# Reading a minibinder interface on a Rhodococcus immunity protein

The target is an Immunity protein 52 domain-containing protein from Rhodococcus: MERLYSNARWGGRAQTPLECAHAIRATLAGLPDIQGYYTSWRISKPEASAPEDLHPVPIADDALADYVESTALRNDRGELMPGGGFTVRFARLHDGHPVKLEIRCGADDTLGNNILLEFPHPDWASPESLDPIALRESLAAIVEPWDADYGFVITHPFRKAQGINARAARRGERPVGWLTYVGHDIDLDSAALTGLARVDETTEGVWIELHGSPSDPSFDDALTVRRALGYGN

The starting design is a 75-residue minibinder: MKIKVIKKDPLLGEEKTKEVELPSDASKEDIVYAAIDAADDLGIYRLPEIYNFLMRELGKHVKIGDRLEVIIEED

Predicted starting complex, target first:
């Protein structure tokens, strides 16, 4: 069984370490409280090599902001890269199995910002941790505090079936997940979104759900959404 | 030529590898896209960040942080 993941994206946006810390806190607080799968997160520093190396998330916002600042992008000479932002990694272990969250934030360069959440693997996760409501709440937790432009819940094979390789991504093609969030700044032919399981328009954007299950969504539904986004099939 | 992409997970003590064959006359950009697609197959989904790094730093053995390595082996 392939692992589900979610990704939320936004363009370049300068944010201070404290602004990022507040948004990080909001993301962590917004994740669903299901059997401990998405709570009690710990910081995973680059040098971590064992579960014992994970660090508690600081309680005070200033301390979390100091950690965020310490992750600032630097060049080969150790010099701060202006506009390069921060990369903060979190992990939590459930019976020795990791759930991972990685946030790139505060960058105002052409790479932009994003959040990656790797869901528990279906081989060891309870069905409740991968329930459609939990997945939607998880995507909302990585979209809303950051005012993201685009987000999705997907498996890697479903993305590959759409032809989203490195070249397609560089052309600007975005994956269509079982669940997809499209911010209003992204061109979308909403009238073309017919025959899908659910389409919810909000003031911030459009939530799109495909028929099928999160691990096996309707590919024909994905093609409908791809056409609404203006992609060739 | 052969491109060997290695994903490391030091937290779990895991290592995964994918090898890709390319023509000996492949362009730098072709090599970079192949490496990114291999990394993607190994579960590293941050394509734009890896692209810019590799276009700048590509050589016979490139390390991207402590999680990803790209090795180019010529025939």
């Amino acid at each position: 069984m392939e692992r589900l993941y979610s990704n939320a994206r936004w363009g370049g946006r300068a944010q201070t370490p404290l602004e990022c810390a507040h948004a990080i806190r909001a993301t962590l607080a917004g994740l669903p409280d299901i059997q401990g799968y998405y709570t009690s997160w710990r910081i995973s520093k680059p040098e971590a090599s064992a579960p014992e190396d994970l660090h508690p998330v600081p309680i005070a916002d200033d301390a979390l902001a100091d950690y965020v600042e310490s992750t600032a992008l630097r060049n080969d000479r150790g010099e701060l890269m202006p506009g390069g932002g921060f990369t903060v990694r979190f992990a939590r272990l459930h019976d020795g199995h990791p759930v991972k969250l990685e946030i790139r934030c505060g960058a105002d360069d052409t790479l932009g910002n994003n959040i990656l959440l790797e869901f528990p693997h279906p081989d060891w996760a309870s069905p409740e941790s991968l329930d459609p409501i939990a997945l939607r709440e998880s995507l909302a937790a990585i979209v809303e505090p950051w005012d993201a432009d685009y987000g999705f819940v997907i498996t890697h094979p479903f993305r590959k079936a759409q032809g989203i390789n490195a070249r397609a991504a560089r052309r600007g093609e975005r994956p269509v997940g079982w669940l997809t969030y499209v911010g209003h700044d992204i061109d979308l032919d909403s009238a073309a979104l017919t025959g899908l399981a659910r389409v919810d328009e909000t003031t911030e954007g459009v939530w799109i759900e495909l028929h099928g299950s999160p691990s096996d969504p309707s590919f024909d539904d994905a093609l409908t959404v791809r056409r609404a986004l203006g992609y060739g099939n | 030529m052969k491109i060997k992409v290695i994903k490391k997970d030091p937290l779990l003590g895991e290592e995964k590898t994918k090898e890709v064959e390319l023509p000996s006359d492949a362009s730098k950009e072709d090599i970079v896209y192949a490496a990114i697609d291999a990394a993607d197959d190994l579960g590293i989904y941050r394509l734009p960040e890896i692209y810019n790094f590799l276009m700048r730093e590509l050589g016979k053995h490139v390390k991207i942080g402590d999680r990803l390595e790209v090795i180019i082996e010529e025939d």

The site spans a target helical region bearing His156, Arg159, Lys160, Arg167 and Arg170, a sheet bearing Lys100, Arg104 and Asn114, and neighboring loops. It is rich in positive charge, with nonpolar footholds such as Leu54, Leu111 and Ala166.

All structures and binding effects here are computed, and none has been checked by experiment. Each variant mutates the incumbent, the best binder design so far, and is compared with it.

## The binder's strands and loops

What does Val62Thr do in the binder's third strand?

Prediction: Computed binding is about the same, so the starting design remains the incumbent. Neither valine nor the similarly shaped, more polar threonine keeps steady contact with the target.

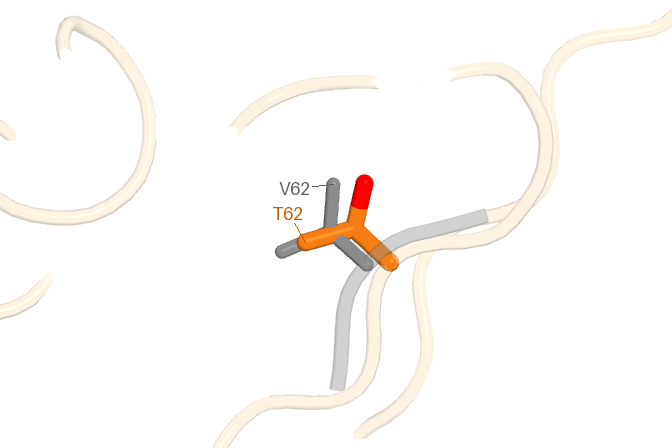
Val62Thr, with the old side chain gray and the new one orange; target residues are blue in close-ups, but none is near enough to appear here. Here and below, any dashes link polar atoms that lie close in one sampled model; a bond that most other predictions lack is treated as absent in the text.

How do the loop mutations Leu11Arg and Arg46Gln fare together?

Prediction: Predicted affinity hardly moves, and neither is kept. Leu11 rests against target Ala50, Pro51 and Leu54; arginine retains Leu54 and hydrogen-bonds to target Ser44, but brings positive charge near target Lys100. Gln46 gives up arginine's salt bridge to target Glu102 while preserving the hydrogen bond to target Asn114. Gains and losses may cancel.

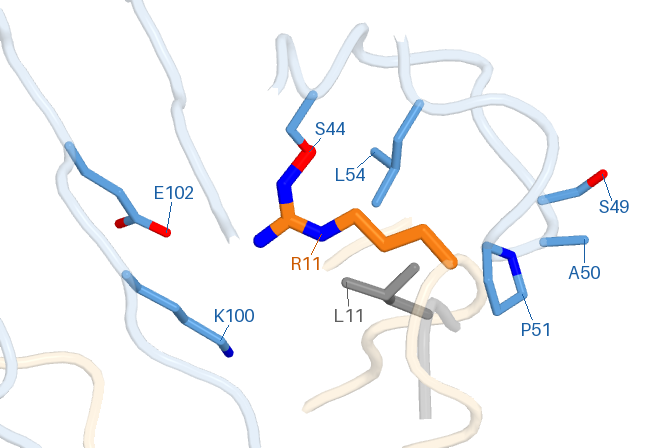
Leu11Arg beside target Ser44, Ala50, Pro51, Leu54 and Lys100.

What follows from Asp9Met in the first strand and Glu57Asp in the second helix?

Prediction: This is expected to be a weaker binder, and it is dropped. Methionine cannot replace Asp9's salt bridge to target Lys100, while neither acid at binder position 57 engages the target steadily. The missing bridge is a plausible cause, though the mutations are not tested separately.

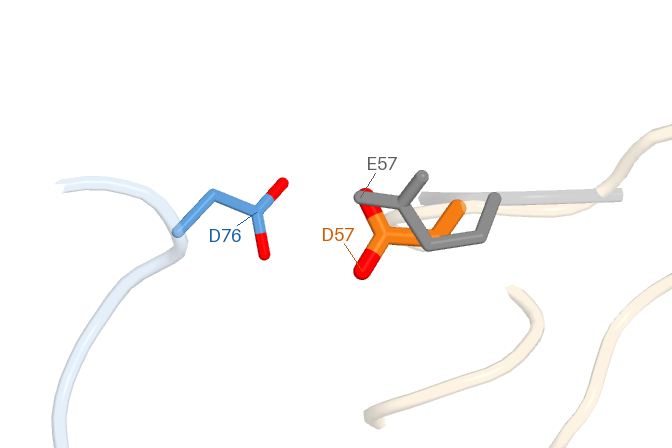
Glu57Asp near target Asp76.

What about Tyr45Lys, in the loop between the binder's helices?

Prediction: Computed binding stays level, leaving the incumbent in place. Tyrosine lies against target Tyr5 and His156. Lysine reaches target Tyr5 and Leu116, with its charge near target Arg159. Its long carbon chain may substitute for part of the ring's packing.

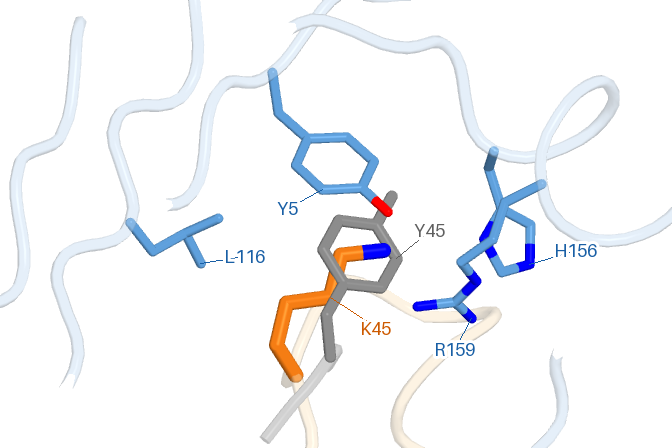
Tyr45Lys among target Tyr5, Leu116, His156 and Arg159.

## The helices and adjoining loops

How does Asp40Tyr in the first helix combine with Arg46Ala?

Prediction: There is little change in predicted affinity, and the pair is set aside. Asp40 hydrogen-bonds to target His156 and forms a salt bridge with target Arg159; tyrosine lies against both and hydrogen-bonds to Arg159. Ala46 loses the links to target Glu102 and Asn114, suggesting that Arg46 contributes less than its contacts imply.

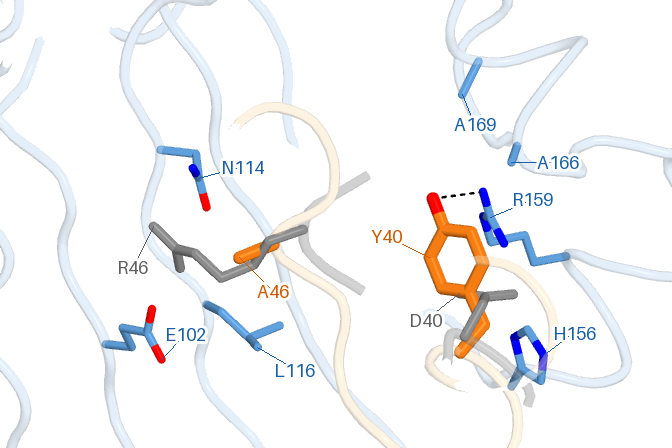
Asp40Tyr and Arg46Ala with target Glu102, Asn114, His156 and Arg159.

What happens with Leu47Met in the second helix and Asp66Glu in a loop?

Prediction: Computed binding goes up, and this variant becomes the incumbent. Leu47 touches target Ala169, whereas the longer, flexible methionine reaches target Arg170. Glu66 sits against target Pro46, as aspartate did. Elsewhere, binder Tyr33 gains a hydrogen bond to target Arg170, and binder Glu49 loses its salt bridge to target Arg104. Added reach may help, but neither mutation can be credited alone.

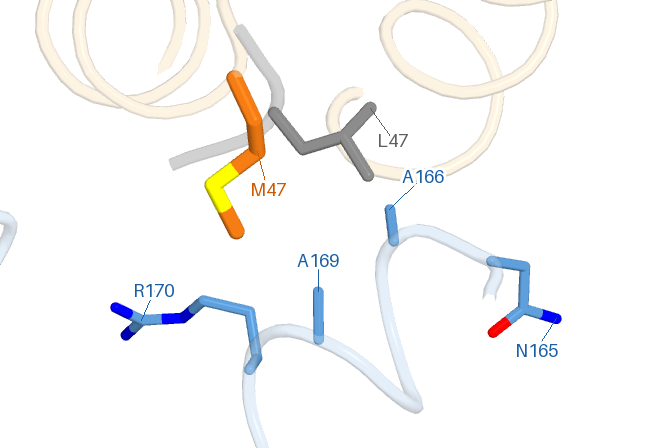
Leu47Met beside target Asn165, Ala166, Ala169 and Arg170.

What is the effect of Glu49Phe in the second helix?

Prediction: Predicted affinity is higher, making this the new incumbent. The glutamate now only grazes target Thr87, while phenylalanine settles against target Leu73, Arg104 and Leu111. The leucines and arginine's carbon chain offer a nonpolar surface, which probably suits a ring better than a carboxylate.

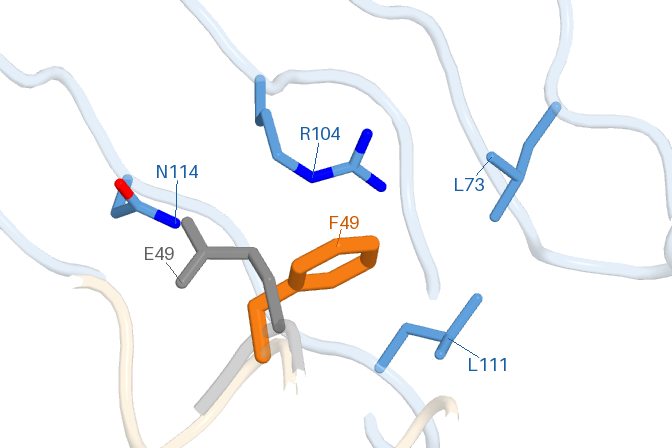
Glu49Phe near target Leu73, Arg104 and Leu111, with the old binder overlaid on the new pose.

How does Asp40Tyr fare by itself on this incumbent?

Prediction: Computed binding goes down, so Asp40 stays. Tyrosine still hydrogen-bonds to target Arg159, but forfeits that salt bridge and the hydrogen bonding to target His156. Binder Phe49 also slips off target Leu73 and Arg104. Since tyrosine was tolerated alongside Arg46Ala in the starting design, its cost seems to depend on context, perhaps by disturbing Phe49.

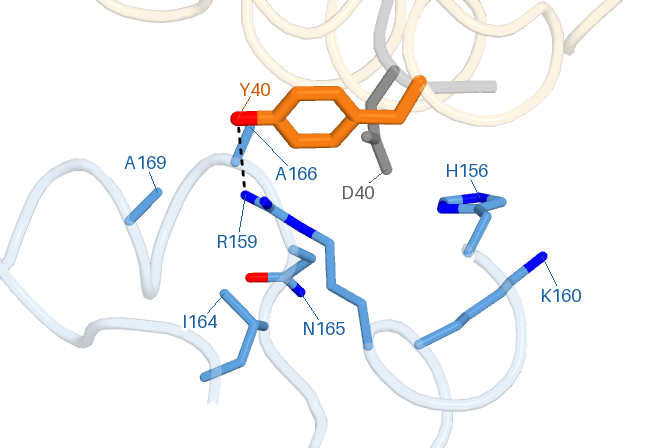
Asp40Tyr with target His156, Arg159 and Ala166.

What comes of Tyr33Phe in the first helix together with Arg46Asp?

Prediction: The result is expected to be a stronger binder and takes over as incumbent. Phe33 keeps tyrosine's packing against target Ala166, Arg167 and Arg170. Asp46 swaps a salt bridge with target Glu102 for one with target Arg104, and hydrogen-bonds to target Asn114. An acid plausibly suits this positive site, although its share of the gain is not isolated.

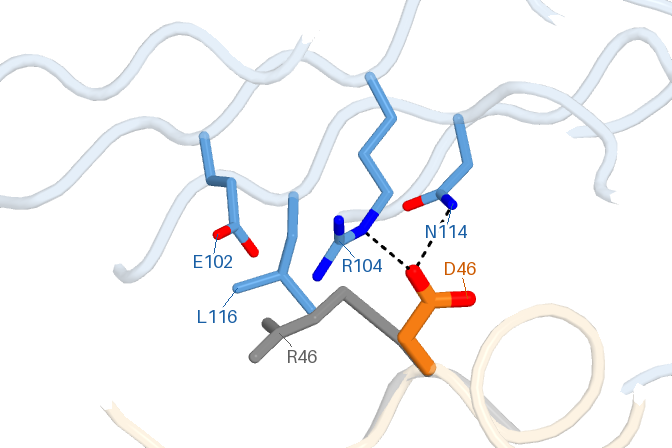
Arg46Asp facing target Glu102, Arg104 and Asn114.

What do Leu11Phe and Met47Leu do?

Prediction: Predicted affinity is lower, and both are discarded. Phe11 trades target Ala50 for Ser44 and Ala91, staying on Leu54. Met47 now nestles against target Asn165 and Ala169, whereas leucine only brushes that region. The loss is consistent with methionine fitting better, but Phe11 could also contribute.

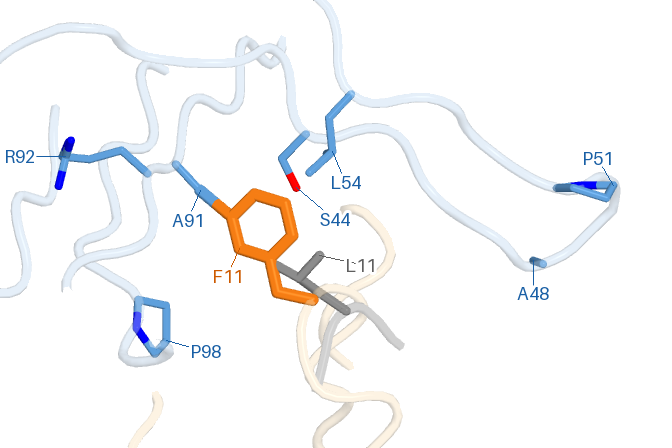
Leu11Phe near target Ser44, Leu54 and Ala91.

## The rim of the interface

How do Pro10Asn in a loop and Tyr51Gly in the second helix turn out?

Prediction: Computed binding is essentially unchanged, and the incumbent stands. Proline skims the target loop around Pro46, while asparagine hydrogen-bonds to that residue's backbone. Glycine removes Tyr51's contact with target Arg170. Either the effects offset each other or both are small.

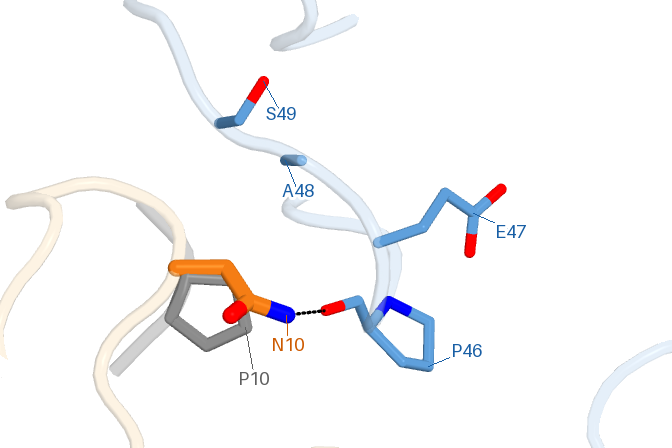
Pro10Asn alongside target Pro46, Ala48 and Ser49.

What about Arg56Leu, farther along the second helix?

Prediction: Predicted affinity is similar, so arginine remains. Arg56 lies on target Met81 and hydrogen-bonds to target Thr110 and the backbone of target Pro82; leucine makes only glancing contact. Binder Glu57 gains a salt bridge to target Arg77, which may compensate.

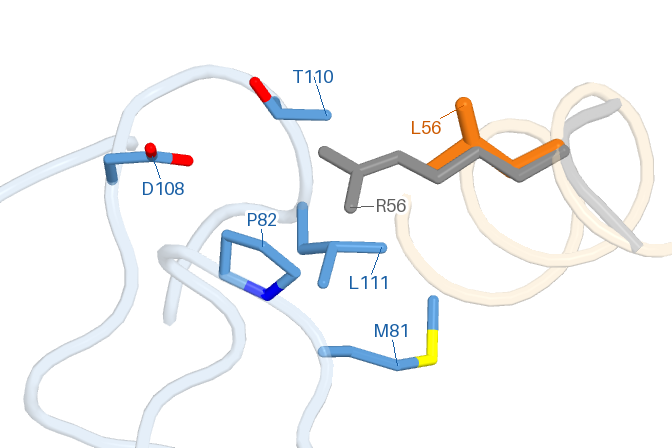
Arg56Leu near target Met81, Pro82 and Thr110.

## The helical face and its neighbors

What results from Asp30Trp in the first helix plus Phe49Glu?

Prediction: Computed binding goes down sharply, and the variant is rejected. Trp30 loses aspartate's salt bridge to target Arg167 and finds no lasting replacement. Glu49 hydrogen-bonds to target Asn114 but abandons the ring's packing on target Leu73, Arg104 and Leu111. This agrees with the earlier gain from Phe49, though the cost of Trp30 alone is unknown.

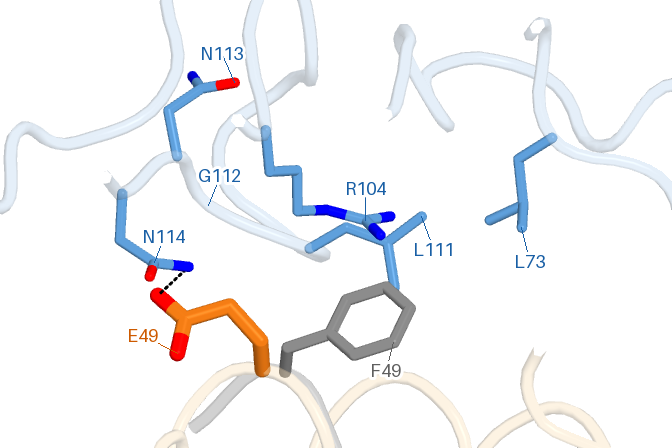
Phe49Glu with target Leu73, Arg104, Leu111 and Asn114.

How do the neighboring mutations Asp46Arg and Met47Asp fare?

Prediction: A weaker binder is expected, so the incumbent holds. Arg46 loses aspartate's links to target Arg104 and Asn114 and sits by target Asn165, near the like charge of target Arg159. Asp47 touches target Asn114 instead of Asn165 and Ala169. Charge repulsion and lost methionine packing could both matter.

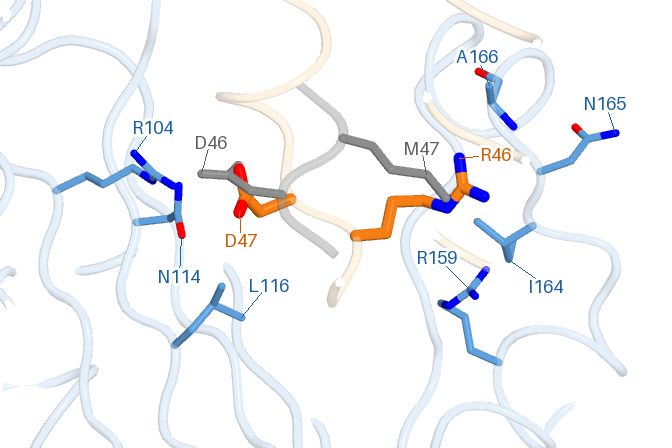
Asp46Arg and Met47Asp among target Arg104, Asn114, Arg159 and Asn165.

What does Phe33Asp do?

Prediction: Computed binding holds roughly steady, and Phe33 is retained. The ring lies against target Ala166, Arg167 and Arg170; aspartate keeps the Ala166 contact and forms salt bridges with the arginines. These apparently accept either a ring along their side chains or an acid at their tips.

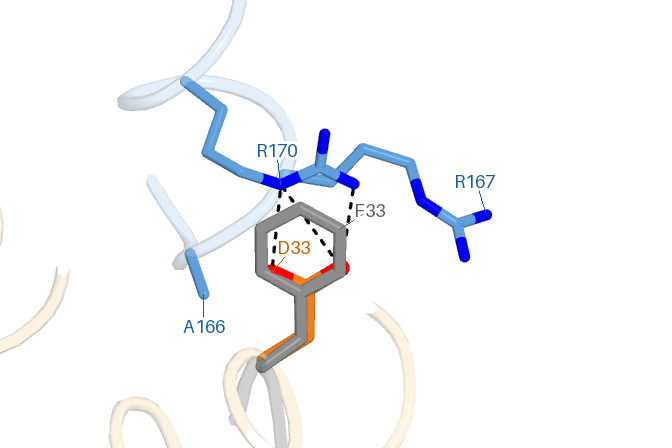
Phe33Asp beside target Ala166, Arg167 and Arg170.

What happens when Phe33Trp accompanies Glu66Ala?

Prediction: Predicted affinity is much lower, and neither mutation is adopted. Trp33 touches the same target residues as phenylalanine, and Ala66 still meets target Pro46, so these contacts do not explain the drop. Elsewhere, binder Asp37 and Asn52 lose hydrogen bonds to the target backbone at Ala166 and Thr110, respectively. A bulkier ring or the missing acid might shift the fit.

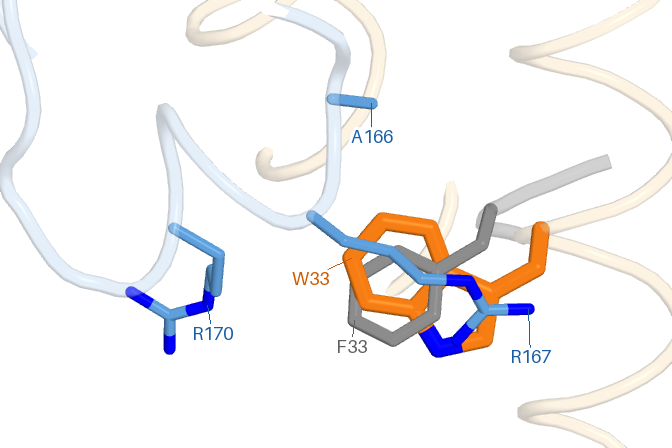
Phe33Trp beside target Ala166, Arg167 and Arg170.

## What the target favors

The best design carries Tyr33Phe, Arg46Asp, Leu47Met, Glu49Phe and Asp66Glu. Its interface is modeled with confidence, and its predicted affinity is much higher than that of the starting design.

Its sequence is: MKIKVIKKDPLLGEEKTKEVELPSDASKEDIVFAAIDAADDLGIYDMPFIYNFLMRELGKHVKIGERLEVIIEED

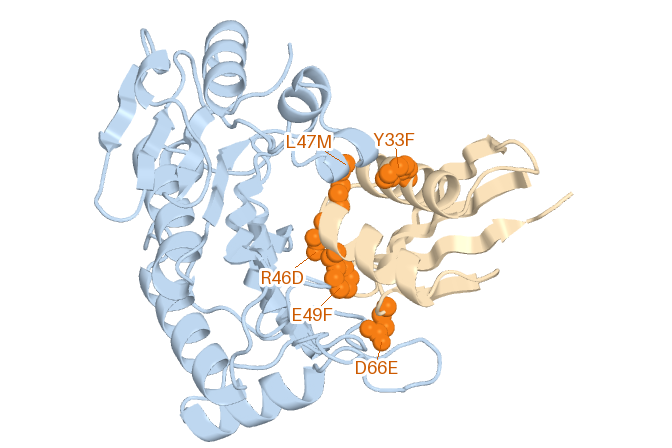
The final complex, with the target pale blue, the binder pale orange and side chains that differ from the start as orange spheres.

The predictions favor nonpolar packing surrounded by acids. The clearest case is binder Phe49 against target Leu73, Arg104 and Leu111. Binder Met47 against target Asn165 and Ala169 also appears useful, though it is only changed alongside other positions.

Acids at binder positions 9, 30, 40 and 46 pair with target Lys100, Arg167, Arg159 and Arg104, respectively. Only Asp40 is tested alone, and its advantage depends on context. Binder position 33 accepts phenylalanine or aspartate, while positions 45, 56 and 62 tolerate the substitutions tried.

The predictions argue against glutamate at binder position 49 and against tyrosine at 40 once Phe49 is present. They also disfavor Phe33Trp with Glu66Ala, and combinations that remove Met47 or the salt bridges of Asp9 and Asp30.